Engineer: The residue that catches my eye is a tryptophan on a surface helix of the target, broad and greasy, with a glutamate two helical turns further on. The target is a DUF3293 domain-containing protein from Pinirhizobacter, and the binder is a nanobody. Here are the sequences, both numbered sequentially from the first residue shown.

Target: MALVNAHDTAYRRTDYRVRLPRGGHASIRVDAPLPPELSAVIGEACWAIITGWNPGSVRQSPEVNRAAQRRLLGLLKAASPSVLWPSVGVGNQLWREASLFVVGIDAWRILAIAEACGQHAIVCGKGKARPALAWL

Starting nanobody: EVQLVESGGGLVQTGDSLRLSCAASGSLSSGSIMAWFRQAPGKQRELVARVYPDGSTRYADFAKVRFTISRDTAKQTVYLQMSSLRPEDTAVYYCAVDEDFRDYWGQGTQVTVSS

Backbone model:
């Protein structure tokens, strides 16, 4: 709750560019329809965009953030997702944040992993529903 | 649709214990997360604790030592055992459920801890 107003706007303005395996990217935006390339891959499953960067919403050095992202990757791999692709959140002209697009992990497990990584919210959904924020 | 009813709040003294309960009506999947939040006067609502479907738990720092969350899956009920209560624990305590990324909230139960 405490983080909703300050970070809510930032999440809603962010373009989450998911790197596609054959090149290019597809964009996820909160409350916008999913692009067809991602809808096909998601099917009816749960999916999320999760970052390990800046745990607790405290800005960290690039080295710390890379280590946090490697930890997140390990946790997601252990949950045996059907899809796990790199993504980048693009905010204003200067802000970019590494993230991971994941499909096929149960909703509760996605939320548990994000919490273990110190995150206050994730962008997520199930099936064709529009991307939403889930606050931790 | 899920409806949540909290109970067990009240006026207690510093050092007392109190157990909150929250029962969910309607069907919850086996994948639901149940949680307690609280909101003190003039402050923002904050997480107290949550319990995941596999039984694992997470607590806010202020709650880690003094509070225990548990659930009874058969009764669709979540509990918050609060011990060694302090005046700063005075708040409305809210039950919450996350069902497939959808949040459901109770109306809250008042806990008041007198010095």
């Amino acid at each position: 709750m405490a983080l909703v107003n300050a970070h809510d706007t930032a999440y809603r303005r962010t373009d989450y560019r998911v790197r596609l395996p054959r090149g290019g990217h597809a964009s996820i935006r909160v409350d916008a329809p999913l692009p067809p390339e991602l809808s096909a891959v998601i099917g009816e499953a749960c999916w999320a965009i999760i970052t390990g960067w800046n745990p607790g919403s405290v800005r960290q050095s690039p080295e710390v953030n890379r280590a946090a992202q490697r930890r997140l990757l390990g946790l997601l791999k252990a949950a045996s997702p059907s899809v796990l692709w790199p993504s980048v959140g693009v905010g204003n002209q200067l802000w970019r944040e590494a993230s991971l697009f994941v499909v096929g992990i149960d909703a509760w497990r996605i939320l548990a992993i994000a919490e273990a990584c110190g995150q206050h919210a994730i962008v997520c959904g199930k099936g064709k529903a529009r991307p939403a924020l889930a606050w931790l | 649709e899920v409806q949540l009813v909290e109970s067990g709040g009240g006026l207690v003294q510093t050092g007392d214990s109190l157990r909150l309960s929250c029962a969910a009506s309607g069907s919850l999947s086996s994948g639901s997360i149940m949680a307690w939040f609280r909101q003190a006067p003039g402050k923002q609502r904050e997480l107290v604790a949550r319990v995941y479907p596999d039984g694992s738990t997470r607590y806010a720092d202020f709650a880690k030592v003094r509070f225990t969350i548990s659930r009874d899956t058969a009764k669709q009920t979540v509990y918050l055992q609060m011990s060694s209560l302090r005046p700063e624990d005075t708040a409305v305590y809210y039950c919450a459920v996350d069902e497939d990324f959808r949040d459901y909230w109770g109306q809250g139960t008042q806990v008041t801890v007198s010095s």

What does the nanobody do at that site before we change anything?

Analyst: The tryptophan is the target's Trp108, and the glutamate is Glu115. In the starting model, the binder's Ile33, Tyr52, Pro53 and Asp54 all lie against Trp108. Its Arg50 forms a salt bridge with Glu115, and Tyr52 hydrogen-bonds to the same glutamate. From the third loop, CDR3, Phe101 fills a pocket lined by the target's Cys46, Ala107, Ile110, Leu111, Cys124 and Gly125, while Asp100 pairs with Lys126. Everything here is computed: models generate the interfaces, and the effects on binding are predicted by scoring them, not measured.

Engineer: Trial 1 pairs proline 53 to isoleucine, in CDR2, with aspartate 98 to phenylalanine, in CDR3. Keep or toss, binding-wise?

Analyst: Toss; predicted binding worsens by a large margin. Pro53 rests on the target's Trp108, and Asp98 only grazes Leu111. With both replaced, the model no longer settles on a trustworthy placement, so there are no new contacts to read. Both newcomers are greasy, so hydrophobicity alone evidently isn't enough, and the contacts don't say which mutation does the harm.

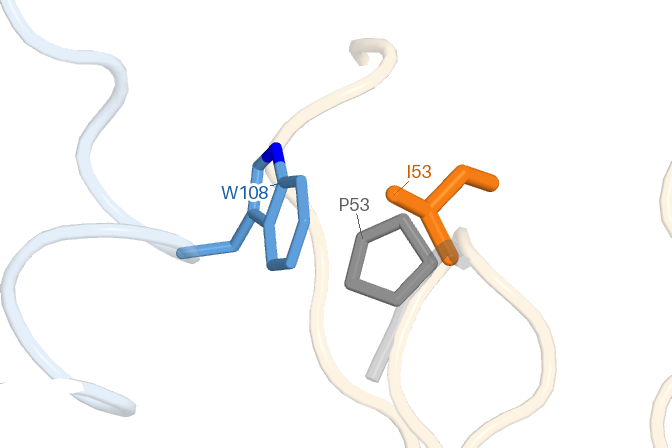
Close-up of proline 53 to isoleucine beside the target's Trp108, with the old side chain gray, the new one orange and the target blue. These views use one predicted model apiece and draw its polar contacts as dashes; the text goes by what most predictions agree on, which may be fewer bonds.

Engineer: Trial 2 goes back to the parent sequence and makes aspartate 54 to serine in CDR2 and aspartate 103 to isoleucine in CDR3. Should we expect the binder to improve?

Analyst: Yes, a large improvement is predicted, and both mutations carry forward. The contacts explain little of it. Ser54 still touches Trp108 as Asp54 did, and residue 103 has no lasting target contact before or after. The one visible gain is that the binder's Asp100 now also rests on Cys46. Each mutation removes a negative charge, but this trial can't separate them.

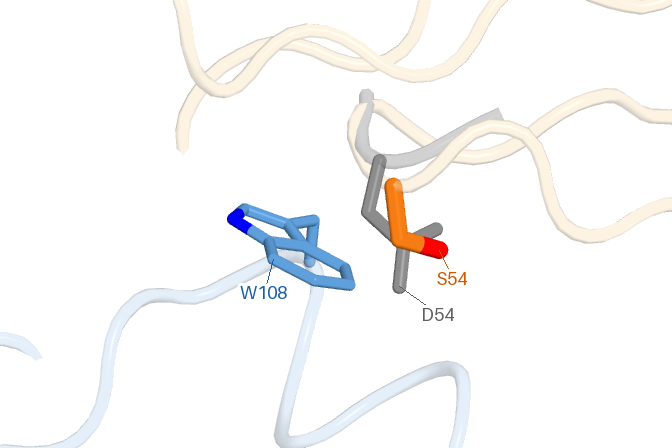
Close-up of aspartate 54 to serine beside the target's Trp108.

Engineer: Trial 3 turns to the CDR2 arginines: arginine 50 to leucine and arginine 58 to histidine. Is this variant a stronger binder?

Analyst: No, it's predicted to be a much weaker one. In the parent sequence, both arginines form salt bridges with the target's Glu115. Leucine carries no charge and histidine is mostly neutral, so the likely problem is that Glu115 loses both positive partners at once. The variant has no dependable modelled pose.

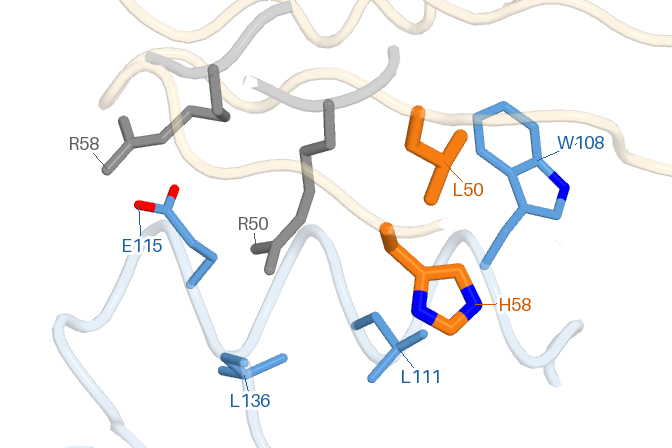
Close-up of arginine 50 to leucine and arginine 58 to histidine, with the target's Trp108, Leu111, Glu115 and Leu136.

Engineer: Trial 4 puts in two serines: glycine 31 to serine in CDR1 and proline 53 to serine in CDR2. Which direction does binding move?

Analyst: Downward, and steeply, by prediction. Gly31 makes only a marginal contact with Trp108, while Pro53 sits squarely on it. Serine offers that tryptophan less nonpolar surface than proline does, which may contribute, but the two mutations come together and the model finds no reliable placement.

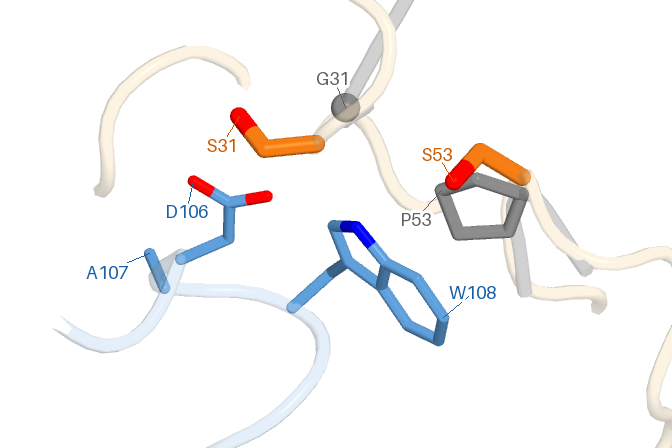
Close-up of proline 53 to serine and glycine 31 to serine, the variant laid onto the earlier design's pose, with the target's Asp106, Ala107 and Trp108.

Engineer: Trial 5 changes one residue in each loop: isoleucine 33 to tyrosine, tyrosine 52 to lysine and phenylalanine 101 to leucine. If these were the only differences from the parent sequence, would binding remain the same?

Analyst: No, it's predicted to decrease sharply. All three are working residues. Ile33 lies against Trp108 and Leu111, Tyr52 covers Trp108 and Ala112 while hydrogen-bonding to Glu115, and Phe101 fills the pocket. Lysine and leucine both give up an aromatic ring, a plausible cost at a site this greasy. No confident interface emerges, so the blame stays shared.

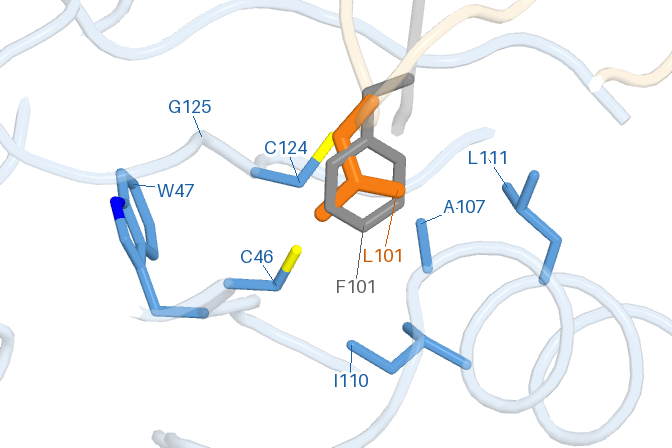
Close-up of phenylalanine 101 to leucine, with the target's Cys46, Trp47, Ala107, Ile110, Leu111, Cys124 and Gly125.

Engineer: Trial 6 returns one position to its original residue, serine 54 to aspartate, and adds arginine 102 to valine in CDR3. Would this variant be preferred over the parent sequence for engaging the target?

Analyst: No; neither is predicted to bind better, so the parent sequence stays. Asp54 touches Trp108 just as Ser54 does, and residue 102 has no steady target contact with either side chain. The flat result fits those unchanged contacts.

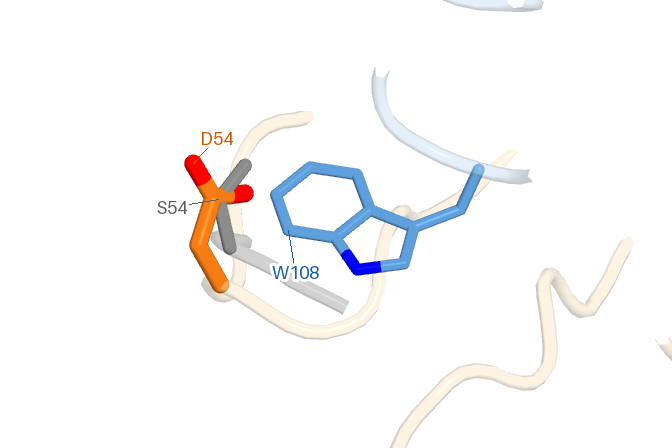
Close-up of serine 54 to aspartate beside the target's Trp108.

Engineer: Trial 7 combines glycine 31 to tyrosine, aspartate 98 to leucine and phenylalanine 101 to alanine. Keep or toss?

Analyst: Toss; the prediction is much worse binding. Alanine keeps almost nothing of the ring that Phe101 places in the pocket, which is probably a serious loss. Gly31 and Asp98 contribute only faint contacts, to Trp108 and Leu111, but their larger replacements could also matter. The model can't place this variant with confidence.

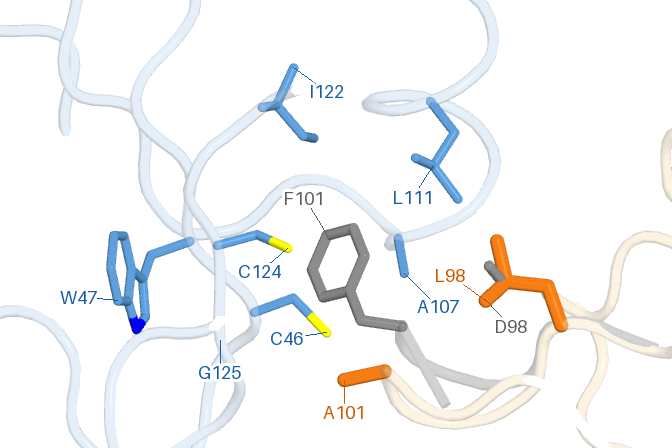
Close-up of phenylalanine 101 to alanine and aspartate 98 to leucine, the variant laid onto the earlier design's pose, with the target's Cys46, Trp47, Ala107, Leu111, Ile122, Cys124 and Gly125.

Engineer: Trial 8 is about charge: serine 54 to glutamate, arginine 58 to glutamate and aspartate 100 to arginine. If we introduced all three, should we expect the binder to improve?

Analyst: No, expect a steep decline. In the parent sequence, Arg58 pairs with the target's Glu115 and Asp100 with its Lys126. These mutations reverse the binder's charge at both places, so like would face like. Repulsion is the natural inference, though no sound pose exists to show it.

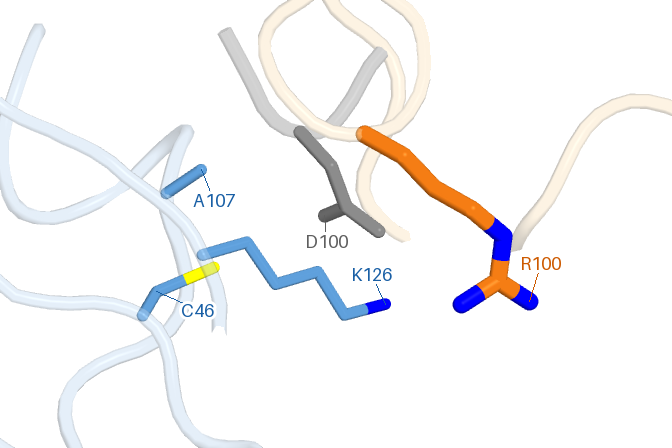
Close-up of aspartate 100 to arginine, the variant laid onto the earlier design's pose, with the target's Cys46, Ala107 and Lys126.

Engineer: Trial 9 makes serine 54 to aspartate again, this time with aspartate 98 to arginine. Is the variant a stronger binder?

Analyst: Yes, stronger by prediction, and both mutations join the parent sequence. Asp54 keeps its place on Trp108. Asp98 hardly reaches Leu111, whereas Arg98 lies against it and its side chain hydrogen-bonds to the backbone of the target's Trp135. Asp100 gives up Cys46 but keeps Lys126. The longer, polar arginine plausibly helps, although no trial tests it alone.

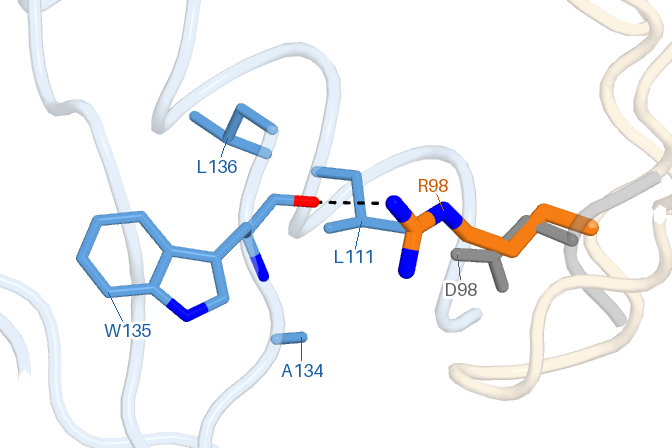
Close-up of aspartate 98 to arginine, with the target's Leu111, Ala134, Trp135 and Leu136.

Engineer: Trial 10 takes glycine 31 to isoleucine and phenylalanine 101 to leucine. Which direction does binding move?

Analyst: Strongly downward, by prediction. Ile31 does gain a contact with Trp108. Leu101, however, keeps only Cys124 from a pocket that, in the parent sequence, also includes Ile122. Elsewhere, Ile33 loses Leu111, and the salt bridges from Arg58 to Glu115 and from Asp100 to Lys126 disappear. Leucine's smaller, non-aromatic side chain probably fills the pocket poorly.

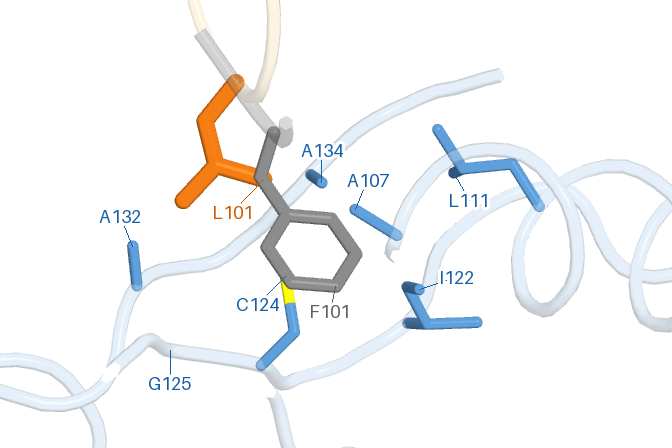
Close-up of phenylalanine 101 to leucine, with the target's Ala107, Leu111, Ile122, Cys124, Gly125, Ala132 and Ala134.

Engineer: Trial 11 keeps the leucine idea but moves the partner: arginine 98 to proline with phenylalanine 101 to leucine. Would binding remain the same?

Analyst: No, a large decrease is predicted. Proline can't replace the side-chain hydrogen bond Arg98 makes to Trp135's backbone, and leucine again stands in for the pocket's aromatic ring. Either loss could hurt, and the modelled pose is too uncertain to apportion them.

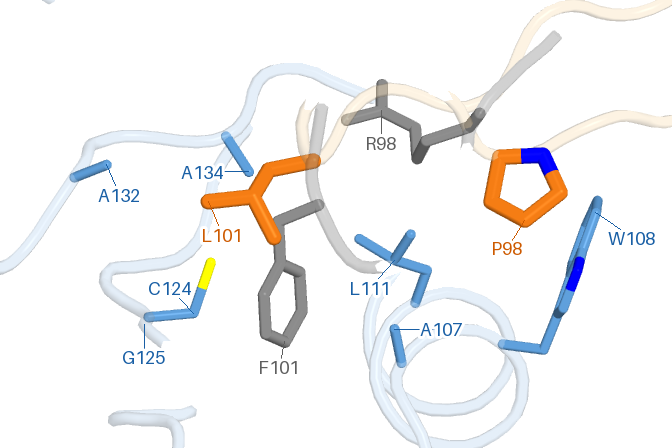
Close-up of phenylalanine 101 to leucine and arginine 98 to proline, with the target's Ala107, Trp108, Leu111, Cys124, Gly125, Ala132 and Ala134.

Engineer: Trial 12 puts two leucines side by side: aspartate 100 to leucine and phenylalanine 101 to leucine. Would this variant be preferred over the parent sequence?

Analyst: No, the parent sequence is predicted to bind better, by a plain margin. Leu100 takes up Ala107, Leu111 and Cys124, part of Phe101's old territory, while Leu101 shifts to Ala132 and Ala134. New greasy contacts form, but the salt bridge to Lys126 goes, since leucine has no charge to offer it.

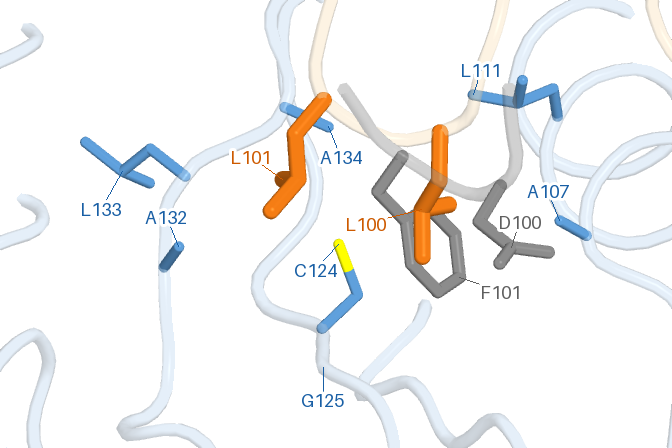
Close-up of phenylalanine 101 to leucine and aspartate 100 to leucine, with the target's Ala107, Leu111, Cys124, Gly125, Ala132, Leu133 and Ala134.

Engineer: Trial 13 stays in CDR3: arginine 98 to aspartate, arginine 102 to valine and isoleucine 103 to aspartate. Keep or toss?

Analyst: Toss; predicted binding is far worse. Asp98 merely brushes Leu111 and loses the hydrogen bond to Trp135, probably because its side chain is shorter. Phe101 also loses Ile122. Residues 102 and 103 make no steady contact before or after, so their share is unclear.

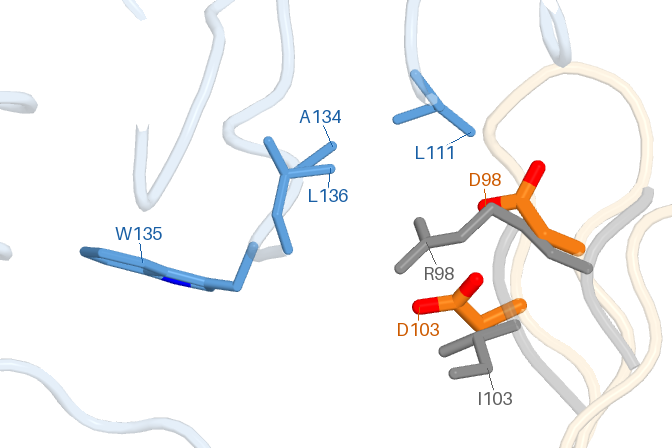
Close-up of arginine 98 to aspartate and isoleucine 103 to aspartate, with the target's Leu111, Ala134, Trp135 and Leu136.

Engineer: Trial 14 combines arginine 58 to threonine, arginine 102 to isoleucine and isoleucine 103 to arginine. Should we expect improvement?

Analyst: Yes, improvement is expected, and all three carry forward. Thr58 swaps the salt bridge with Glu115 for a hydrogen bond and still touches it. Residue 102 remains without a steady contact. Arg103 is the visible gain: its side chain hydrogen-bonds to the backbone of the target's Trp135 and Leu136, which isoleucine's nonpolar side chain can't do. The credit still belongs to the set.

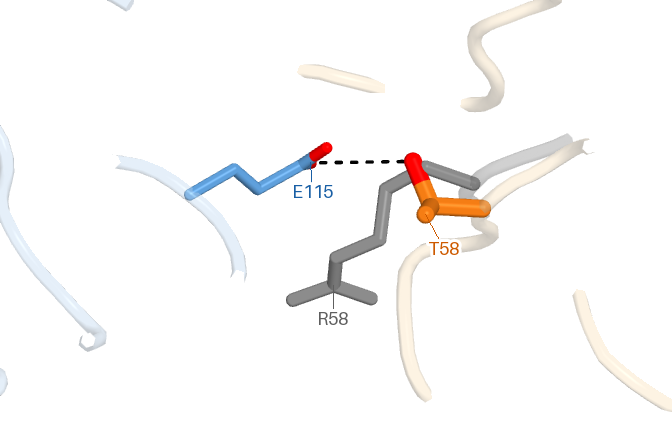
Close-up of arginine 58 to threonine beside the target's Glu115.

Engineer: Trial 15 brings in two aromatics: aspartate 54 to phenylalanine and arginine 103 to tryptophan. Is the variant a stronger binder?

Analyst: No, it's predicted to be a weaker one, plainly so. Phe54 still rests on Trp108, but Tyr52 leaves that tryptophan and leans on Glu115 instead. Trp103 only skims Trp135, and Arg103's hydrogen bonds are gone. Losing that polar anchoring is a likely cost, though the mutations aren't separated.

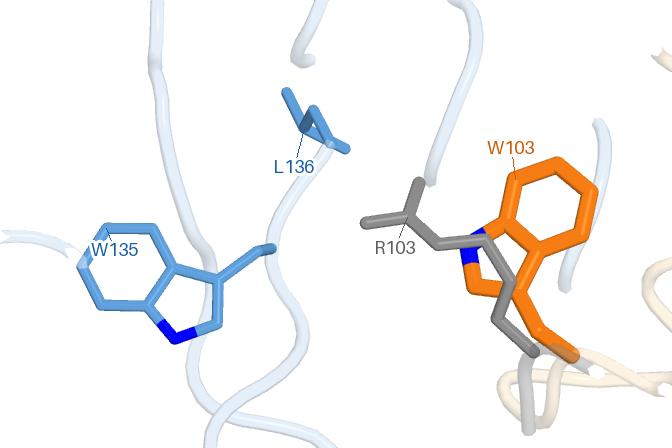
Close-up of arginine 103 to tryptophan, with the target's Trp135 and Leu136.

Engineer: So which sequence stands as the overall best?

Analyst: The one from trial 14, predicted to bind far better than the start. It differs by four mutations: arginine 58 to threonine, aspartate 98 to arginine, arginine 102 to isoleucine and aspartate 103 to arginine.

Final nanobody: EVQLVESGGGLVQTGDSLRLSCAASGSLSSGSIMAWFRQAPGKQRELVARVYPDGSTTYADFAKVRFTISRDTAKQTVYLQMSSLRPEDTAVYYCAVREDFIRYWGQGTQVTVSS

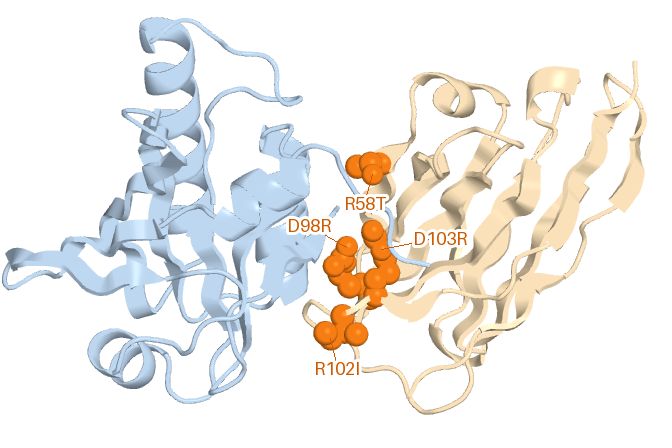
The whole final complex, with the target pale blue, the binder pale orange and the side chains that differ from the start shown as orange spheres.

Engineer: What does this target want from a binder?

Analyst: The predictions favor a large aromatic at 101 to fill the pocket; every trial that shrinks Phe101 does worse, though always alongside another mutation. They favor keeping Ile33, Tyr52 and Pro53 around Trp108, and leaving Gly31 small, with the same caveat about partners. At 54, serine and aspartate seem interchangeable.

For charge, Arg50 is the partner to keep for Glu115. Position 58 is more flexible: threonine works while Arg50 remains, but glutamate there is best avoided. An acid at 100 suits Lys126. At 98 and 103, long polar side chains such as arginine look best, reaching the backbone at Trp135 and Leu136, and acids look unfavorable. Position 102 makes no steady contact, so it offers little to design around. What to avoid, then, is a smaller side chain in the pocket, a charge that matches the one it faces, and the assumption that extra greasy contact will make up for lost polar ones.